Mutations in a minibinder against a barrier-to-autointegration factor-like protein

The target is a barrier-to-autointegration factor-like protein from Mercenaria mercenaria.

Target sequence: MPSKKVKKFASEPVGNKHVSEVGGIGEKFGKQLEEEDYEYAKDLLIEFMRLGETERRFKRFLGKLLPRANTKHIQDCYESVAGWCDNYPKEKYLLLYPKHESEE

Starting binder sequence: MSEEEKKKLEKIAEFFASEAEELIKSIKEEPEATAEEVEKAMKVMLTYAEVALSLLSSKKEKKKIEEKFKNIEKEFKNLIKEIESQ

Computed backbone of the complex, before any changes:
Amino acid sequence: MPSKKVKKFASEPVGNKHVSEVGGIGEKFGKQLEEEDYEYAKDLLIEFMRLGETERRFKRFLGKLLPRANTKHIQDCYESVAGWCDNYPKEKYLLLYPKHESEE
Amino acid sequence: MSEEEKKKLEKIAEFFASEAEELIKSIKEEPEATAEEVEKAMKVMLTYAEVALSLLSSKKEKKKIEEKFKNIEKEFKNLIKEIESQ
Repeated sequence: MPSKKVKKFASEPVGNKHVSEVGGIGEKFGKQLEEEDYEYAKDLLIEFMRLGETERRFKRFLGKLLPRANTKHIQDCYESVAGWCDNYPKEKYLLLYPKHESEE
Repeated sequence: MSEEEKKKLEKIAEFFASEAEELIKSIKEEPEATAEEVEKAMKVMLTYAEVALSLLSSKKEKKKIEEKFKNIEKEFKNLIKEIESQ
């Protein structure tokens, strides 16, 4: 069953949310991701898309960056990004666009 | 739509084609890849192509991108067949 944080993340526009707003990612793991240049939640979304939105490949990526994360943390992060992509199919395309503003 | 915006959308479409080709190469190097994973990846990349094509206005650019993604789809399907034959 997805956590409240996972459900919240997947159900809201991503904007410039910090990576620690992603389910399974607290302040400690968020800081570790920041050090790897994944400061924003959208950075994880972009990586997930580049991996073909594939659970196995994304979880392997996370495990390499966050060796102390347990399977629950990894699963929650995956469910957050996958759920968001399911809920925002057009918006994920726009993450690669240079402008970060919504329309007007 | 401005010419600048049209060129950005064309670059995004080209970017997804390039990402799909890189994904195919990466999967070929992974003995643990499954047909189900490759099929999902194929559908994701083809959906990105559909979105990009819906935003392009140039008939010439649409055809160019369509041909690229037809070839990419063929490559994914060949990968699935190879995996299923193992």

All structures and effects described here are a structural model's predictions, plausible but not verified by measurement.

Round 1. The binder receives E5L, K8I, L23R and E30K. Leu23 lies against target Arg57, and loop residue Glu30 forms salt bridges with target Arg56, Arg57 and Arg60; Glu5 and Lys8 have no lasting contact. The resulting interface is plausibly far less stable, and the starting design remains the running best. The variant cannot be placed reliably. Added positive charge facing an arginine cluster is a likely cause, though no mutation is tested alone.

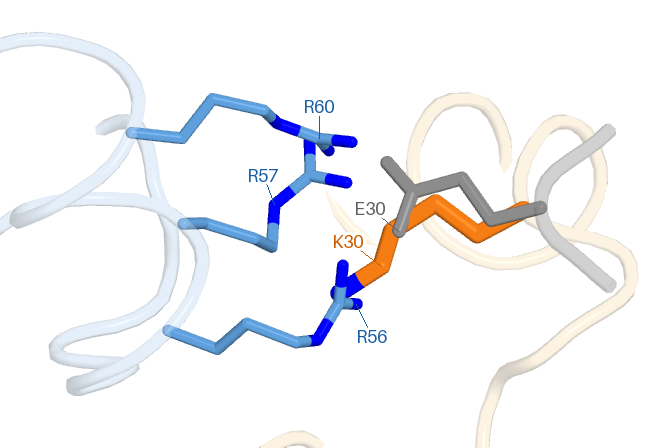
E30K beside target Arg56, Arg57 and Arg60, with the variant overlaid on the earlier pose (old side chain gray, new orange, target residues blue). The close-ups each come from a single predicted structure, whose polar contacts are dashed; only those that persist from model to model count as bonds in the text.

Round 2. L23K replaces the same helix 1 leucine beside target Arg57, and V44I enlarges a helix 2 residue touching target Glu53. In their presence, predicted binding appears diminished, and neither is kept. The pose is again uncertain. Lysine may be repelled by Arg57, although crowding by isoleucine cannot be excluded.

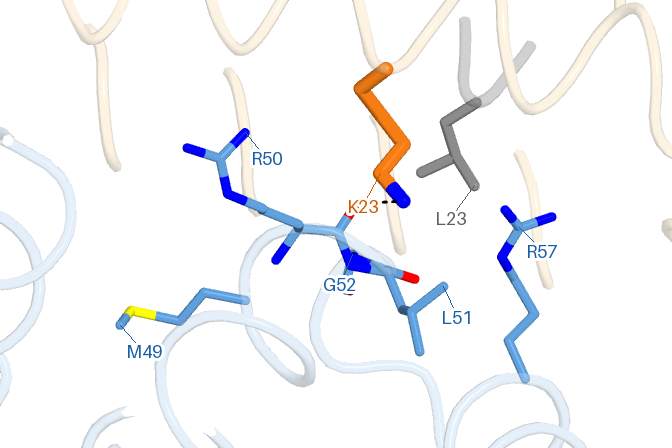
L23K with target residues Met49 to Gly52 and Arg57.

Round 3. I27F alters a helix 1 residue that only grazes target Arg57. It yields a binder predicted to grip the target more firmly, which becomes the running best. Phe27 rests against Arg57, and binder Leu23 gains contact with target Leu51. The broad ring probably covers the arginine better than isoleucine does, and may add a cation–π attraction.

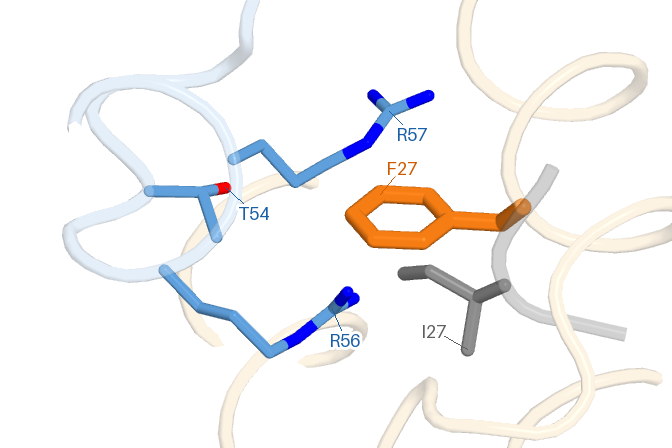
I27F with target Thr54, Arg56 and Arg57.

Round 4. E30D shortens the acid paired with target Arg56, Arg57 and Arg60, while T47G removes a helix 2 side chain touching target Tyr93. The interface is plausibly far more stable, and both mutations are carried forward. Asp30 keeps the salt bridges, and Gly47 hardly reaches Tyr93. Binder Leu23 now meets target Gly52, and binder Lys40 lies along target Glu53. A shorter acid and less bulk may together let the binder sit closer.

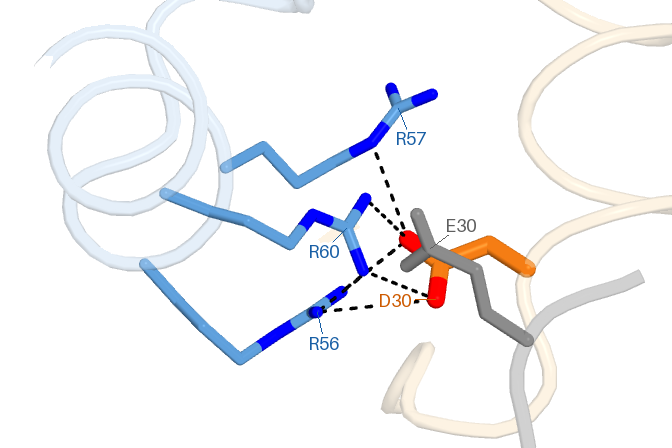
E30D with target Arg56, Arg57 and Arg60.

Round 5. K11I changes a helix 1 residue with no regular partner, and K40Y replaces the lysine that lies along target Glu53 and hydrogen-bonds to its backbone. Predicted binding appears unaffected, so the running best stands. Ile11 reaches target Tyr97, while Tyr40 still touches Glu53 but lacks the hydrogen bond. Gains and losses here and nearby may cancel.

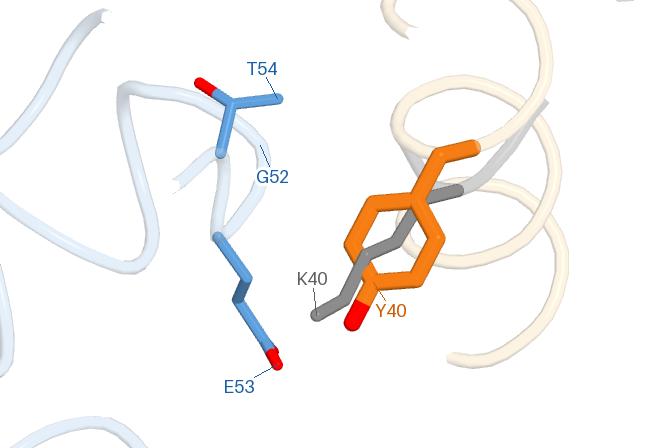
K40Y with target Gly52, Glu53 and Thr54.

Round 6. K8R changes a helix 1 lysine that has no lasting target contact. The variant is expected to grip about as firmly as the running best and is set aside. Arg8 brushes target Tyr97, Lys99 and His100, probably too lightly to matter.

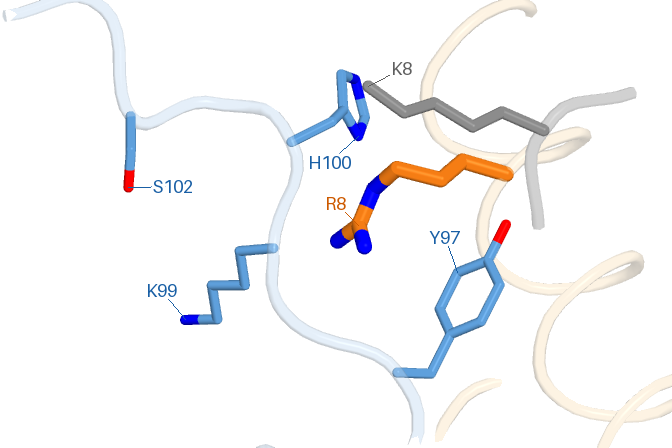
K8R with target Tyr97, Lys99, His100 and Ser102.

Round 7. L23Y and V51I enlarge binder residues that touch, respectively, target Leu51 and Gly52, and target Tyr93. The interface is plausibly far less stable, and both are dropped. Tyr23 hydrogen-bonds to the backbone of target Met49 and leans on target Arg50. Ile51 still meets Tyr93, but binder Phe15 loses target Tyr97. The added bulk may disturb the fit more than a new hydrogen bond can repay.

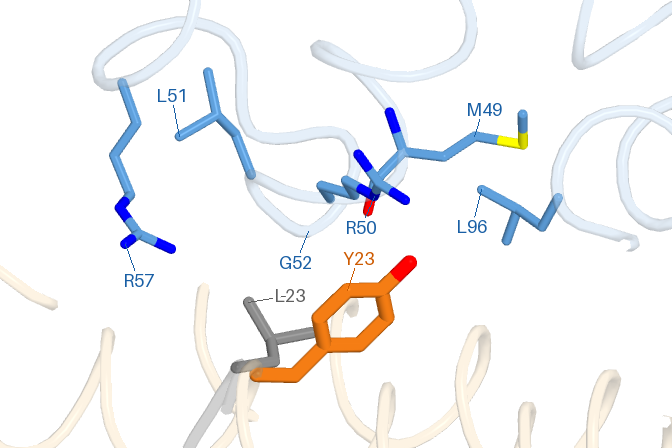
L23Y with target residues Met49 to Gly52, Arg57 and Leu96.

Round 8. G47I and Y48W in helix 2 accompany I72L and L79I in helix 3. Gly47 skims target Tyr93, Tyr48 touches target Tyr93 and Leu96, and the helix 3 residues lie off the interface. Predicted binding appears diminished, leaving the running best unchanged. Ile47 now presses on Tyr93, Trp48 keeps the tyrosine's partners, and the helix 3 positions still make no contact. Crowding around Tyr93 is possible, but the contacts alone do not explain the decline.

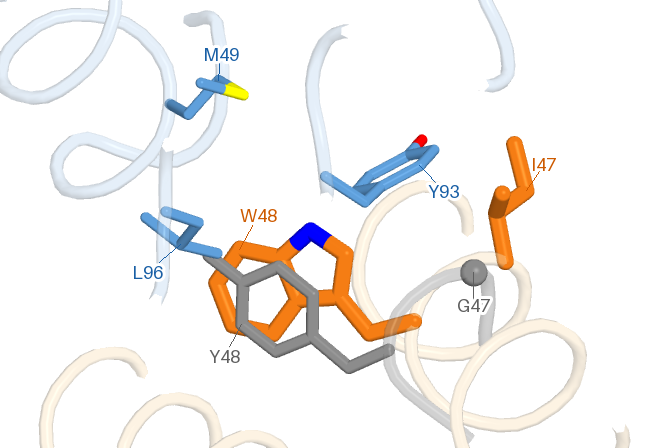
Y48W and G47I with target Met49, Tyr93 and Leu96.

Round 9. E37N neutralizes a helix 2 acid that touches target Thr54 and forms a salt bridge with target Arg56. Y48L removes the ring beside target Tyr93 and Leu96. The pair yields a binder predicted to grip far less firmly, and it is discarded. No dependable pose emerges. Losing the salt bridge is a plausible cause, though leucine may also be too short for its site.

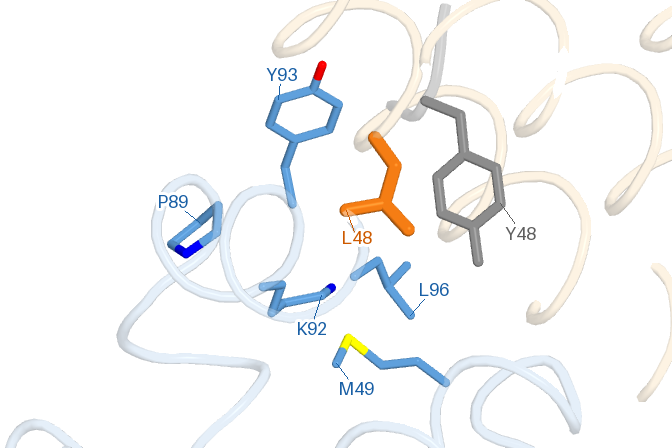
Y48L with target Met49, Pro89, Lys92, Tyr93 and Leu96.

Round 10. F15L and Y48K replace binder aromatics: Phe15 contacts target Leu96, Tyr97 and Pro98, and Tyr48 contacts target Tyr93 and Leu96. The interface is plausibly more stable, making this the running best. Leu15 has no steady partner, while Lys48 keeps the tyrosine's contacts, presumably through its long aliphatic stem. Binder Leu9, Ala41 and Val44 gain target Tyr97, Gly52 and Met49, respectively, though binder Leu23 loses Gly52. The benefit may come from this repacking.

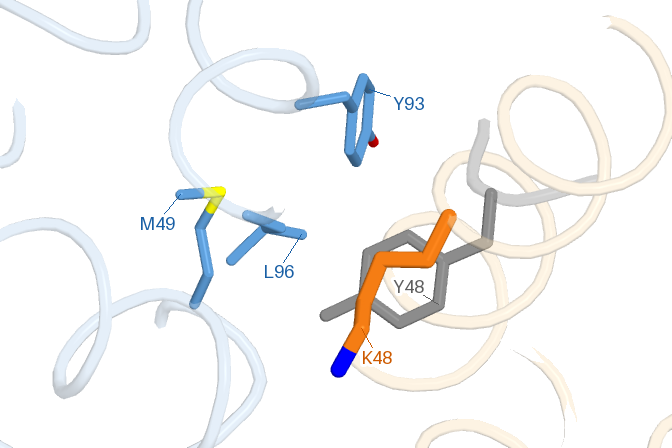
Y48K with target Met49, Tyr93 and Leu96.

Round 11. K8R is tried in this new background, where Lys8 just reaches target Pro98. Predicted binding appears unaffected, and the mutation is not retained. Arg8 finds no consistent partner, so the exchange probably just preserves a surface charge.

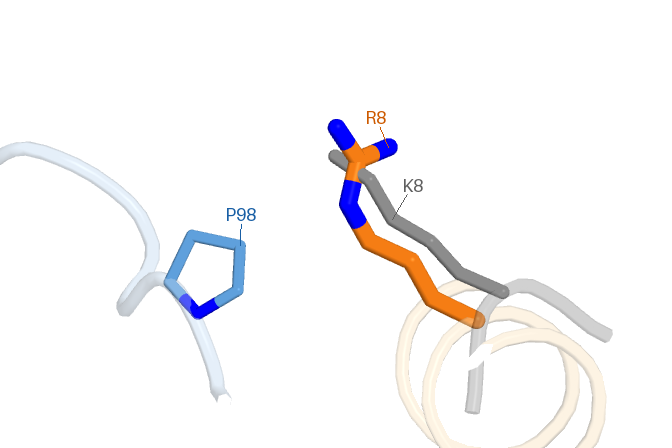
K8R with target Pro98.

Round 12. K8R is combined with F16Y, E61V and E67K. Lys8 grazes target Pro98, Phe16 in helix 1 touches target Leu96 and Tyr97, and the helix 3 glutamates make no target contact. The binder is predicted to grip more firmly and becomes the running best. Arg8 settles against Pro98, Tyr16 keeps Leu96, and Val61 and Lys67 stay off the interface. Binder Lys48 trades Leu96 for target Met49, while binder Val51 and Ala52 lose Tyr97. Since K8R alone was neutral, the gain probably needs the other mutations, but the contacts do not explain it.

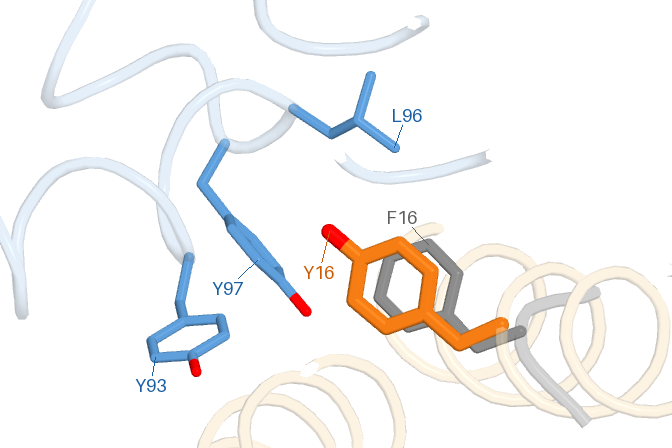
F16Y with target Tyr93, Leu96 and Tyr97.

Round 13. The mutations are E5M, L9K, Y16Q and E32T. Glu5 has no partner, Leu9 touches target Tyr97, Tyr16 touches target Leu96, and loop residue Glu32 forms a salt bridge with target Arg56. The interface is plausibly far less stable, and none is kept. The model cannot position this variant with confidence, perhaps because hydrophobic contact and charge pairing are sacrificed together.

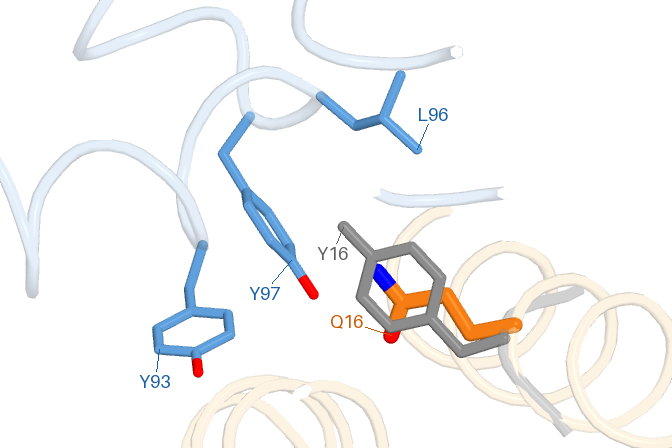
Y16Q with target Tyr93, Leu96 and Tyr97, the variant overlaid on the earlier pose.

Round 14. A20G, K48F, V51T and K77D are introduced. In helix 2, Lys48 touches target Met49 and Tyr93, and Val51 touches Tyr93; Ala20 and Lys77 lack target contacts. Predicted binding appears enhanced, and all are carried forward. Phe48 lies against target Tyr93 and Leu96, Thr51 keeps Tyr93, and Gly20 and Asp77 make no contact. Binder Tyr16 moves from Leu96 to Tyr93, Leu15 reaches target Tyr97 as Leu9 leaves it, and Arg8 hydrogen-bonds to the backbone of target Lys99. Closer aromatic packing around Tyr93 may contribute, though no mutation is isolated.

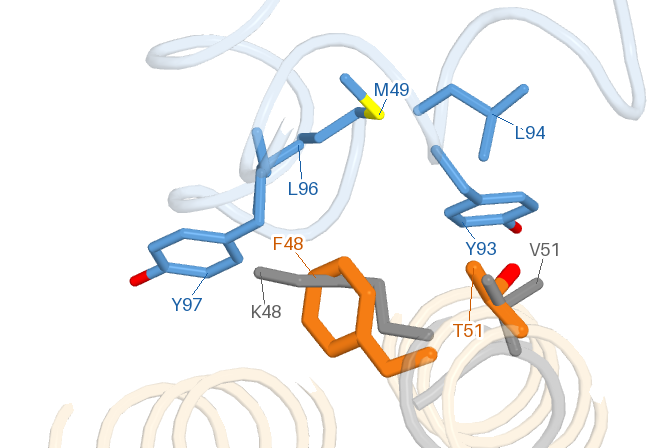
K48F and V51T with target Met49, Tyr93, Leu94, Leu96 and Tyr97.

Round 15. R8K changes the residue bonded to the backbone of target Lys99, and F27M replaces the ring against target Arg57. The variant is expected to grip about as firmly, so the running best is retained. Lys8 preserves the hydrogen bond and Met27 still covers Arg57. This suggests that a long nonpolar side chain can substitute for the ring.

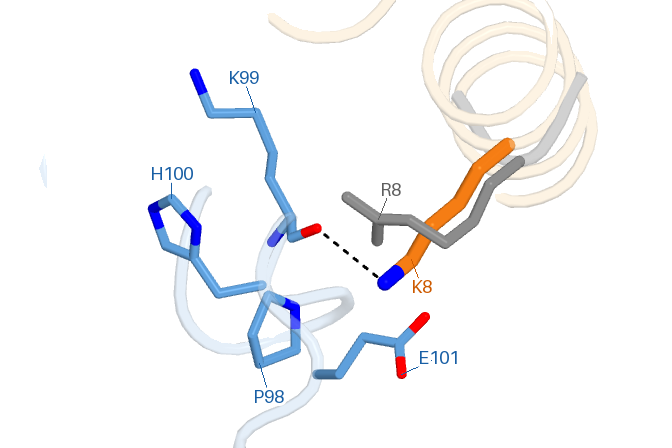
R8K with target residues Pro98 to Glu101.

Round 16. F27E puts an acid in place of the ring against target Arg57, and G47T restores threonine where glycine only skims target Tyr93. The interface is plausibly far less stable, and both are rejected. No reliable pose is obtained. Although glutamate could pair with arginine, it gives up nonpolar surface close to binder Asp30, and threonine may reintroduce crowding.

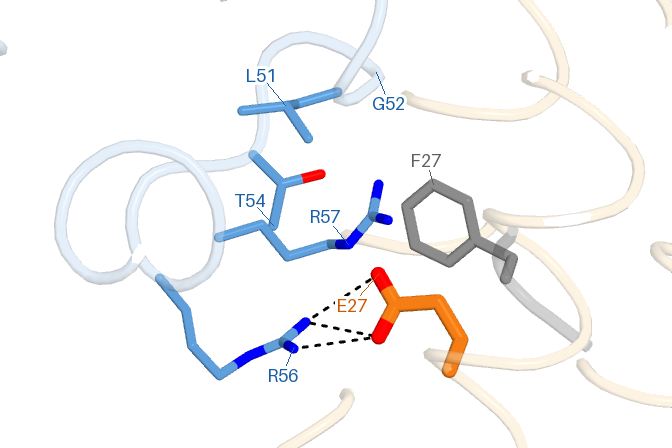
F27E with target Leu51, Gly52, Thr54, Arg56 and Arg57.

Round 17. L15S and L23A shrink the helix 1 leucines touching target Tyr97 and Gly52, respectively. Predicted binding appears greatly diminished, and neither is kept. Both positions lose contact and the pose shifts. Binder Tyr16 exchanges Tyr97 for target Leu96, and hydrogen bonds from binder Arg8 to target Lys99 and binder Glu19 to Tyr97 disappear. The leucines probably help seat helix 1.

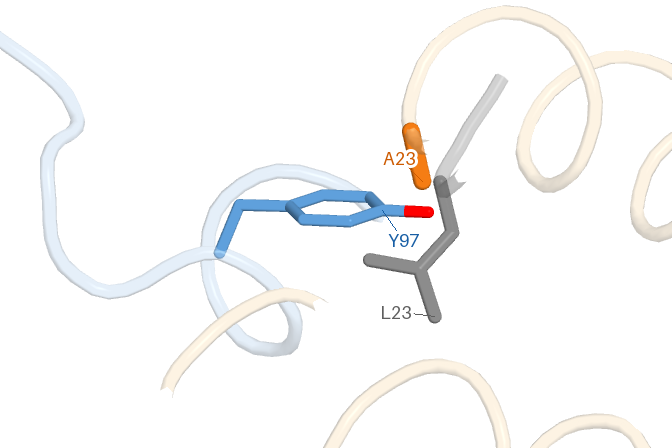
L23A and target Tyr97, with the old binder overlaid on the new pose.

The best design overall comes from round 14. It is predicted to bind far better than the starting design, with a confidently modelled interface.

Final binder sequence: MSEEEKKRLEKIAELYASEGEELIKSFKEDPEATAEEVEKAMKVMLGFAETALSLLSSKKVKKKIEKKFKNIEKEFDNLIKEIESQ

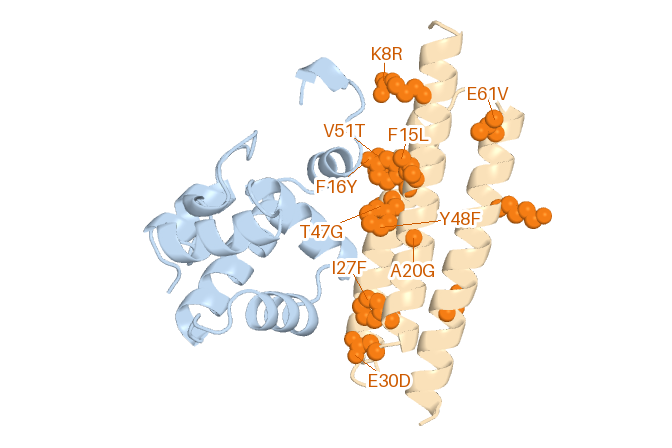
The final complex, with the target pale blue, the binder pale orange and side chains that differ from the start as orange spheres.

The predictions favor acids facing the target's arginines: binder Asp30 for Arg56, Arg57 and Arg60, Glu32 and Glu37 for Arg56, and Glu19 for Arg50. They also favor phenylalanine or methionine at binder position 27 to cover Arg57. Near the target's Met49 to Glu53, the preferred design uses binder Leu23, Val44 and Lys40. The target's Tyr93, Leu96 and Tyr97 take largely nonpolar or aromatic partners, namely binder Ile12, Leu15, Tyr16 and Phe48, with Thr51 alongside and glycine leaving room at 47. Lysine is tolerated at 48, and either arginine or lysine at 8 can bond to the backbone of target Lys99.

The predictions disfavor positive charge at binder positions 23 and 30, removal of the acids at 32 and 37, an acid at 27, added bulk at 23, 47 or 51, and small or polar replacements for Leu15, Tyr16 and Leu23. These cautions come from combined mutations, so each individual effect remains an inference.